Side-chain substitutions in a minibinder against a Mycoplasmatota nucleotidyltransferase family protein

Target sequence: MNNVMINTIEKVGKALNESKIRWAIGGSVLLQAAGFAVEPNDLDIIFETRDAEEALEVFEAIGAKHASDPSYHYQSYSFTEMMVGSVEVDLMAGLKIIKDRTPYQYPFDETTPIDLRVIGDVTVPFMSLDDWLVLYFLMPGKVWKAKLIADQFKKTGATHPGRIDQLIHLMGIDLEKAEAIRELLK

Starting binder sequence: MELRISYDEEELRRRFGVSWREIIEEAEEVVKAEKEYYEITGRPMPEVFKFRIGGVVFRVEAE

Here is the predicted structure of the unmutated complex.
Amino acid sequence: MNNVMINTIEKVGKALNESKIRWAIGGSVLLQAAGFAVEPNDLDIIFETRDAEEALEVFEAIGAKHASDPSYHYQSYSFTEMMVGSVEVDLMAGLKIIKDRTPYQYPFDETTPIDLRVIGDVTVPFMSLDDWLVLYFLMPGKVWKAKLIADQFKKTGATHPGRIDQLIHLMGIDLEKAEAIRELLK
Amino acid sequence: MELRISYDEEELRRRFGVSWREIIEEAEEVVKAEKEYYEITGRPMPEVFKFRIGGVVFRVEAE
């Protein structure tokens, strides 16, 4: 992880940890922190839907809004792109992914597995690889990242055994997609 | 409407190795998702658009 990203995570983490908002880092920064050979372009941060406005207020103190374009996120309750220093930080509250015209709501709450890590001089929460295997599977063009996680789990076992099946149930993932996700792990 | 997807096959093979054909399948799913977006929103689809998978550029245009 390069120093620019470390400094950005430190700045974001200090601000959000003071706010008492439930939050976590996901996406490619999570993969890099877990040892995968990926180079993150931005910092993805997940919030509960109810915290969207408070999260934006926290970030307005440390960064500036960037224009938001339509994408897979257009049905999320809130998706805001911010510049914090030279890093784009994506704020996602109520994350929802559209696949095959079907919306899949990601439930981020107190039951979500969170892994705490020290980045620079700040302790920050990371989402689980288990959850991001499922999320990447649903995202067009990201299944190769889901396969990277699955290949590691074939060697090490899942980080949170049973979580993938729990998440499939919670997100209402249909039988065909559920089978495809489990096939990645065989 | 028929859409043509073009890309640098040599770069794709270099970056993804034996999995490179699976990445083409993923690119087709991205195109499907973009078509669905324009259908749902009623916005006109661009004559040409581009996207990246793992740093490889895919160009999409009407045939």

The site centred on the target's Pro140 to Trp144, where a loop runs into a helix. The binder's Phe16, Ile23 and Ile53 lay against Trp144, and its Val30 and Ala33 against Pro140. From the binder's second helix, Glu26 hydrogen-bonded to the backbone of Lys142, Val143 and Trp144, while Glu22 and Glu39 formed salt bridges with Lys147 and Arg101, respectively. Throughout, residues numbered up to 63 belong to the binder and higher numbers to the target.

All structures and binding changes came from computational prediction, not from experiments. Each step was built on, and compared with, the best design so far.

Step 1, Arg43Leu with Ala62Val, underperformed in silico. In its loop, Arg43 had only grazed Pro70; the leucine met Glu176 and Ala180 in a shifted pose that lacked the Glu22–Lys147 salt bridge. Strand position 62 made no lasting contact either way.

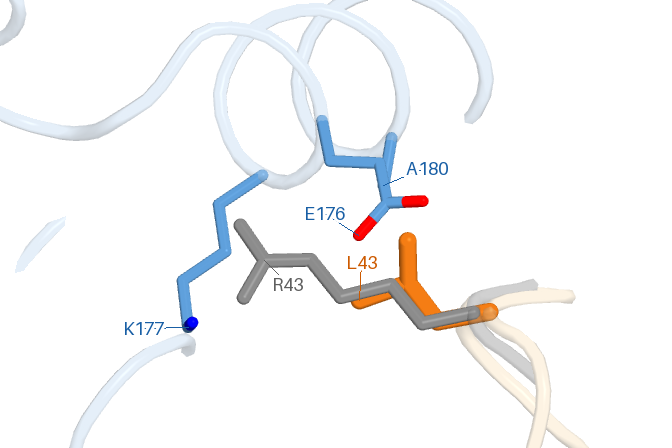
Arg43Leu near Glu176 and Ala180, with the old binder overlaid on the new pose; in close-ups the old side chain is gray, the new one orange and target residues blue. Throughout, dashed lines are the polar contacts of just the one model drawn; a bond that most other predictions lack is treated as absent in the text.

Step 2, Val30Ala with Tyr37His, came out behind in the prediction. Both sit on the second helix. The smaller alanine gave up Pro140, while histidine reached Ser71 and the Tyr72 backbone. The binder shifted, and Glu26 lost its hydrogen bonds to Lys142 and Trp144, which may have outweighed the new contacts.

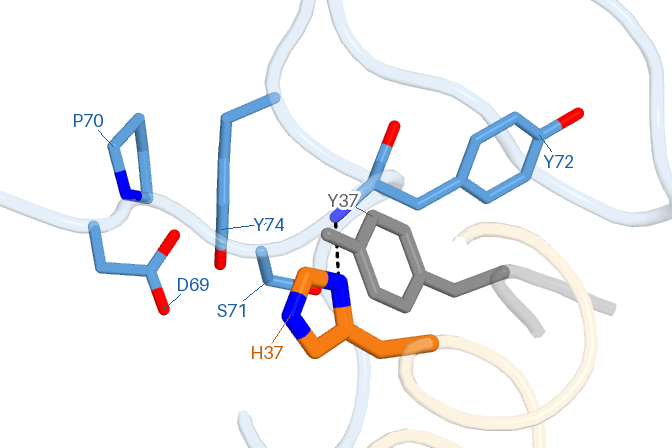
Tyr37His beside the target's Pro70, Ser71 and Tyr72.

For step 3, Glu29Trp with Ala33Leu, the predicted effect was strongly negative. Glu29 had sat near the like-charged Asp100, and Ala33 against Pro140. The variant could not be placed reliably, perhaps because this face of the helix had no room for the added bulk.

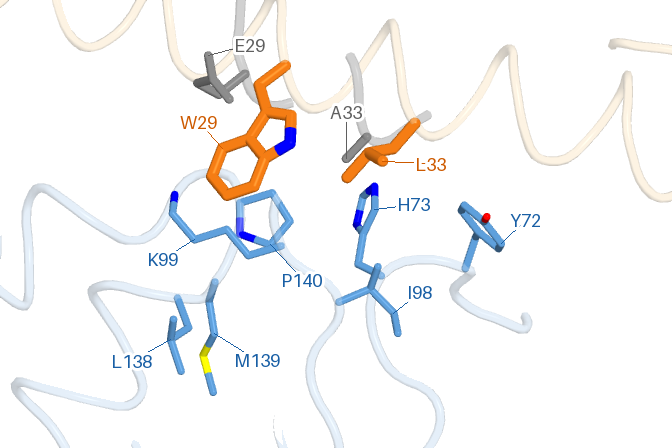
Glu29Trp and Ala33Leu with the target's Lys99, Met139 and Pro140.

Step 4, Glu29Phe with Arg43Lys, fell far behind in the prediction. Again the binding mode was uncertain. Since Arg43 had made little contact and lysine kept its charge, the aromatic ring beside the charged target loop was the likelier cause.

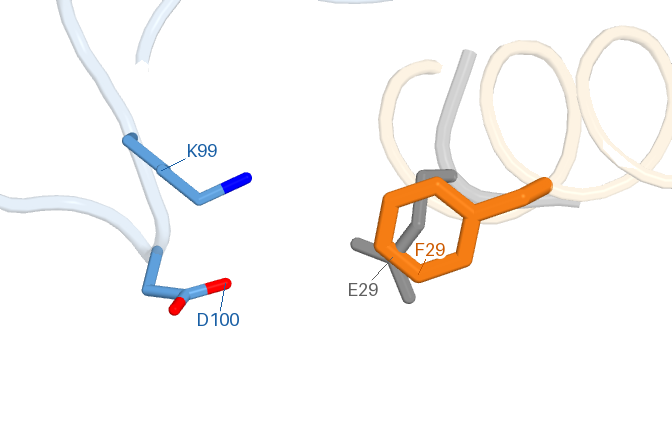
Glu29Phe next to the target's Lys99 and Asp100.

Step 5 combined Met1Gln, Glu36Lys and Gly42Ser, and was expected to reduce affinity sharply. No dependable complex emerged. Loop positions 1 and 42 had been out of contact, but Glu36 had rested on Arg101, which a lysine would plausibly repel.

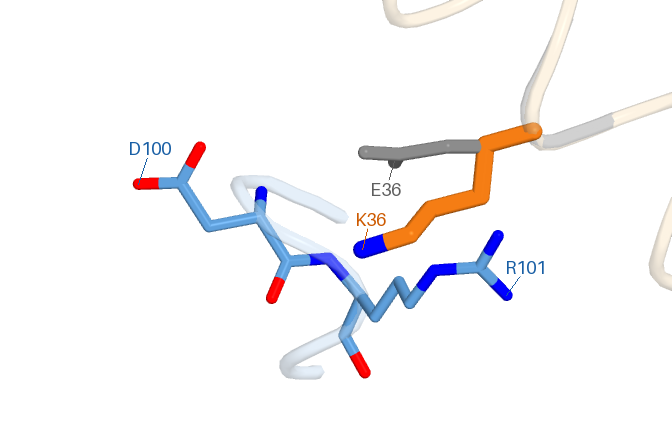
Glu36Lys near the target's Asp100 and Arg101, overlaid on the earlier pose.

Step 6, Phe16Arg, Glu22Arg and Glu26Leu, underperformed heavily in silico. It removed an aromatic partner of Trp144, put a positive charge opposite Lys147, and replaced the carboxylate that bound the target backbone. Any of these could explain why the model found no convincing placement.

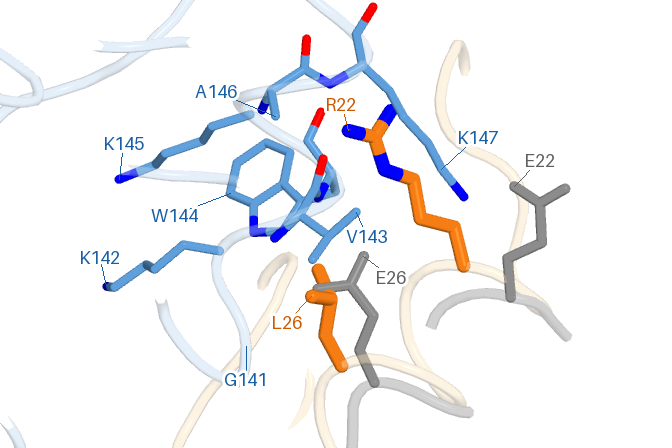
Glu26Leu and Glu22Arg along the target's Gly141 to Lys147, overlaid on the earlier pose.

Step 7, Glu22Asp, Glu26Asp and Thr41Arg, came out ahead in the prediction and was carried forward. Asp22 kept the Lys147 salt bridge and also lay against that lysine. Asp26 retained hydrogen bonds to Val143 and Trp144, though not Lys142. Backbone NH groups at the start of a helix are good partners for a carboxylate, and the shorter acids may have seated the binder more snugly. Glu29 gained a salt bridge to Lys99, while Arg41 stayed off the target.

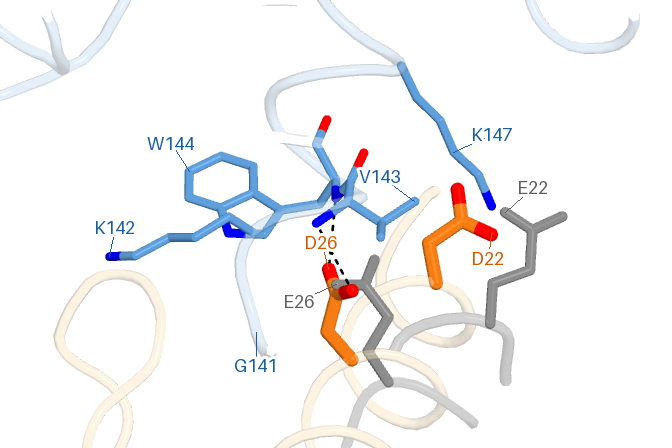
Glu26Asp and Glu22Asp with the target's Val143, Trp144 and Lys147.

Step 8, Ile23Phe, Glu34Asn and Tyr37Arg, had a large negative predicted effect. The pose became unreliable. Of these second-helix residues, only Ile23 had made substantial contact, so crowding of Trp144 by phenylalanine was one possible reason.

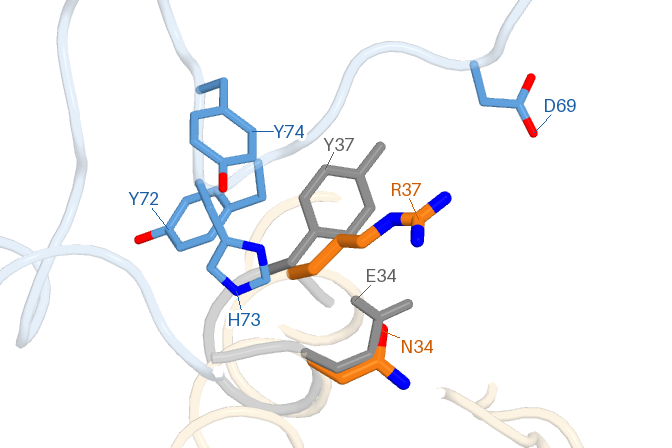
Tyr37Arg and Glu34Asn near the target's Tyr72 and His73.

With Asp26Leu and Glu34Phe, step 9 came out far behind in the prediction. Glu34 had only brushed His73, whereas Asp26 had hydrogen-bonded to the target backbone. A leucine side chain cannot do that, which probably explained the lack of a well-defined complex.

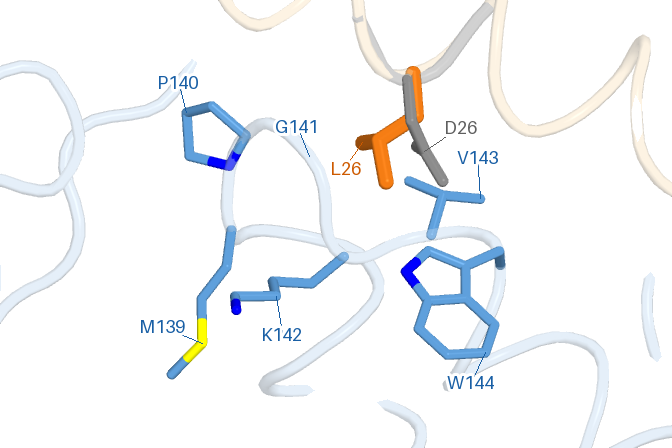
Asp26Leu by the target's Gly141 to Trp144, overlaid on the earlier pose.

Step 10, Ser19Lys with Glu34Lys, was expected to enhance affinity, and both substitutions were kept. Loop residue Ser19 had made no steady contact, but the long, positive lysine reached Asp151 and formed a salt bridge. Lys34 lay against Tyr72. Either contact could have supplied the gain.

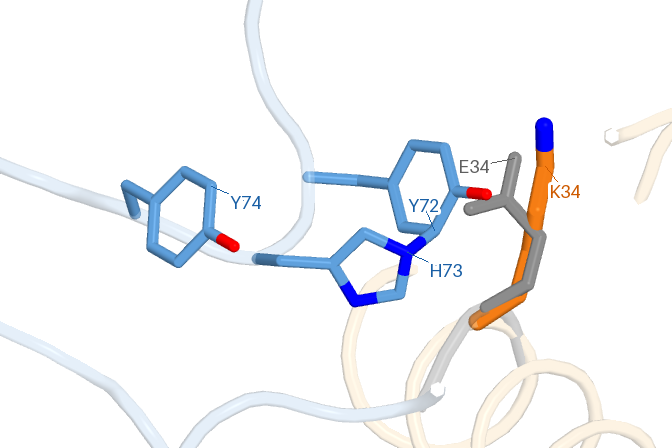
Glu34Lys beside the target's Tyr72, His73 and Tyr74.

Step 11, Phe16Gln with Glu39Met, greatly underperformed in silico. The binder had no trustworthy placement. It had given up both the first helix's aromatic contact with Trp144 and a salt bridge to Arg101, so the cost could not be assigned to one.

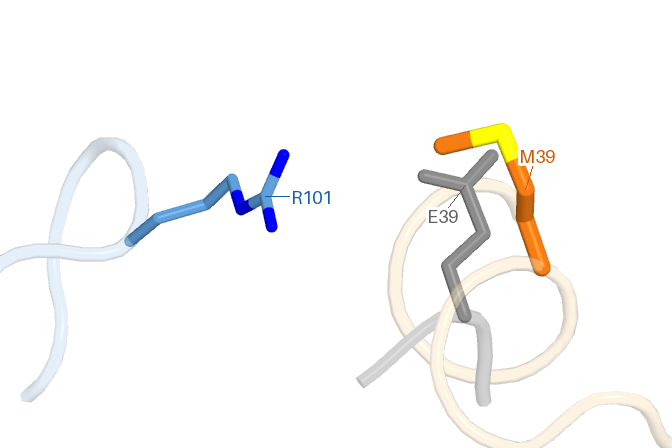
Glu39Met and the target's Arg101.

In step 12, Phe16Trp with Asp26Glu, the predicted effect was markedly negative. Trp16 still lay on Trp144, and Glu26 regained the Lys142 hydrogen bond, while the Glu29–Lys99 salt bridge disappeared. These contacts did not readily explain so large a drop.

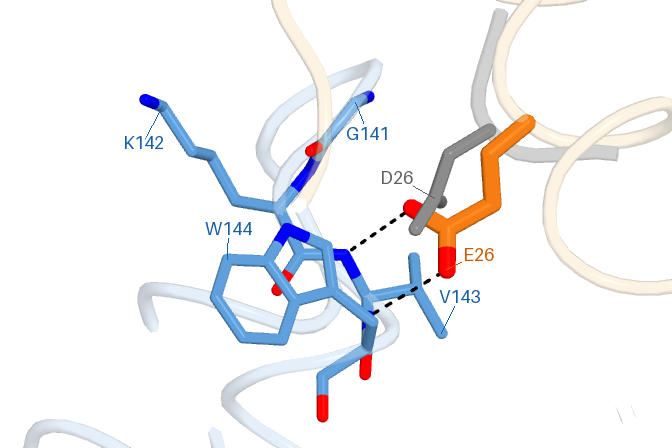
Asp26Glu against the target's Gly141 to Trp144.

Step 13, Asp26Leu, Glu29Ala and Ile40Arg, was expected to weaken binding severely. As with every leucine variant at 26, no credible pose was found, consistent with a need for the backbone hydrogen bonds. The variant also removed the acid facing Lys99 and put a positive charge near Arg101.

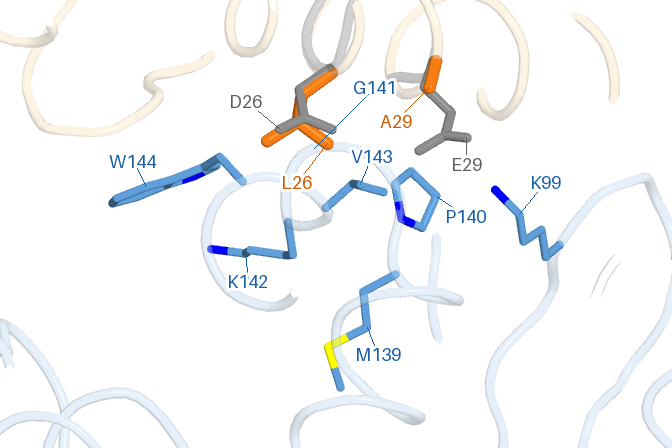
Asp26Leu and Glu29Ala with the target's Lys99 and Pro140 to Trp144, overlaid on the earlier pose.

Step 14, Ile40Asp with Ile53Val, outperformed the best design so far in silico and replaced it. Late in the second helix, Ile40 had scarcely reached Arg101; aspartate formed a salt bridge with it, as did Glu36. On the second strand, the smaller Val53 touched Gly141 instead of Trp144. The added charge pairing was a plausible source of the gain, though it was not tested alone.

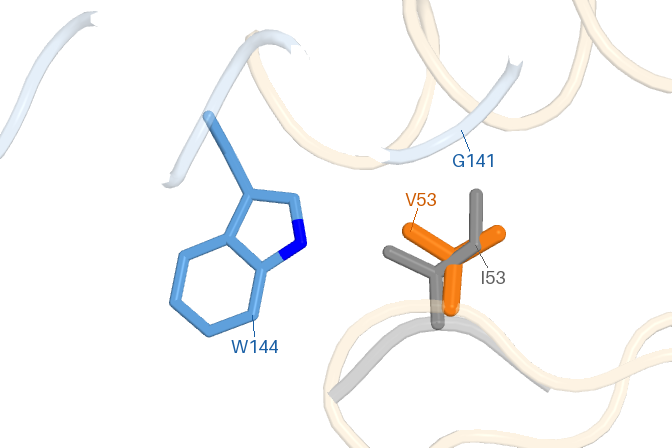
Ile53Val near the target's Gly141 and Trp144.

Step 15, Ser6Thr with Glu29Ala, left the prediction essentially unchanged and was not kept. Strand position 6 remained out of contact. Ala29 rested on Pro140, shedding both the Lys99 salt bridge and the like-charge encounter with Asp100. Those effects may have cancelled, and the salt bridge appeared dispensable.

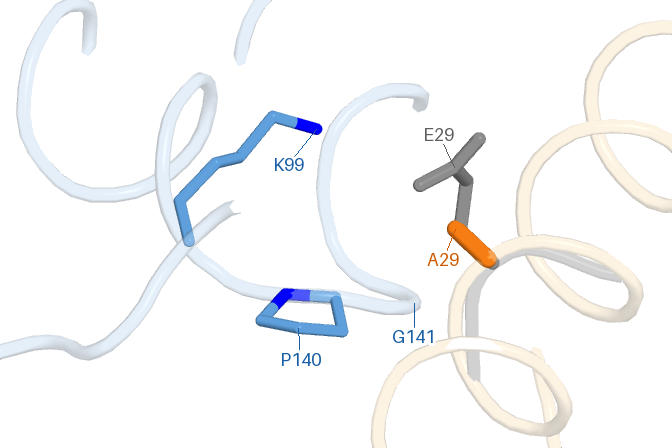
Glu29Ala with the target's Lys99, Pro140 and Gly141.

Step 16, Phe16Ile with Glu36Thr, trailed far behind in the prediction. Isoleucine failed to hold Trp144, which met the binder's Val18 instead, and the Lys19–Asp151 salt bridge was lost. Thr36 still touched Arg101 but had no charge to pair with it. Both substitutions may have contributed.

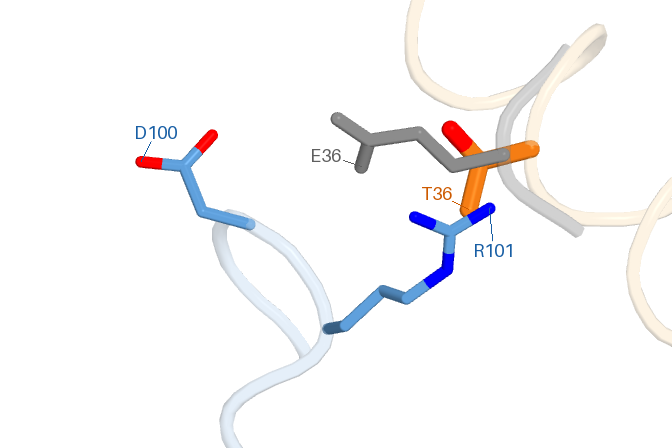
Glu36Thr beside the target's Asp100 and Arg101.

Step 17, Lys19Ser with Asp26Glu, was expected to reduce affinity substantially. Serine could not reach Asp151, and the salt bridges from Glu25 to Lys147 and Glu29 to Lys99 also vanished. As in step 12, Glu26 added the Lys142 hydrogen bond in a poorer design, hinting that the longer acid held the helix less favorably.

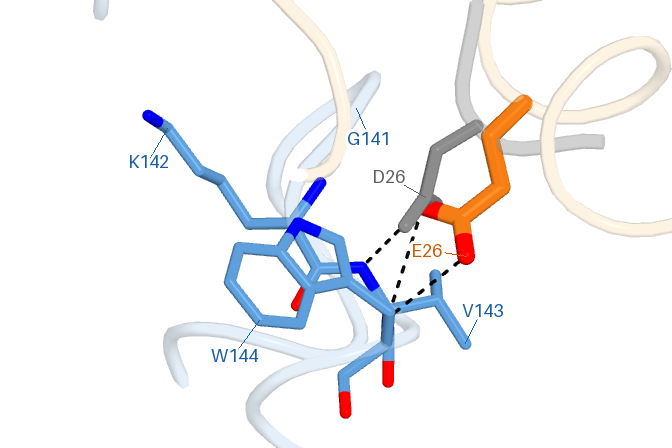
Asp26Glu with the target's Lys142, Val143 and Trp144.

The best design overall came from step 14. It carried Ser19Lys, Glu22Asp, Glu26Asp, Glu34Lys, Ile40Asp, Thr41Arg and Ile53Val, and came out far ahead of the start in the prediction, with a confidently modelled interface.

Final binder sequence: MELRISYDEEELRRRFGVKWRDIIEDAEEVVKAKKEYYEDRGRPMPEVFKFRVGGVVFRVEAE

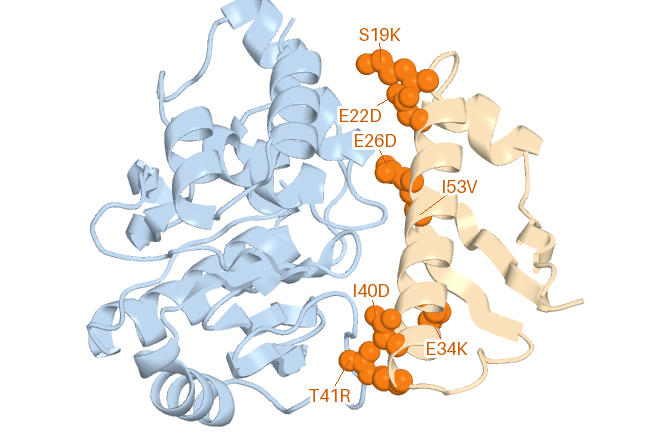
The whole final complex, with the target pale blue, the binder pale orange and side chains that differ from the start as orange spheres.

The predictions favored a carboxylate at binder position 26, preferably aspartate, facing the backbone of the target's Val143 and Trp144. Around it they favored Phe16 and Ile23 against Trp144, and compact Val30 and Ala33 against Pro140. Complementary charges completed the interface: Lys19 for Asp151, Asp22 and Glu25 for Lys147, Lys32 for Asp100, and Glu36, Glu39 and Asp40 for Arg101. Position 29 tolerated glutamate or alanine.

The predictions disfavored designs with leucine at 26, aromatics at 23 or 29, any tested replacement of Phe16, or positive side chains facing Arg101 or Lys147. Because every step changed more than one residue, these preferences remain inferences, best supported where they recurred, as at positions 16 and 26.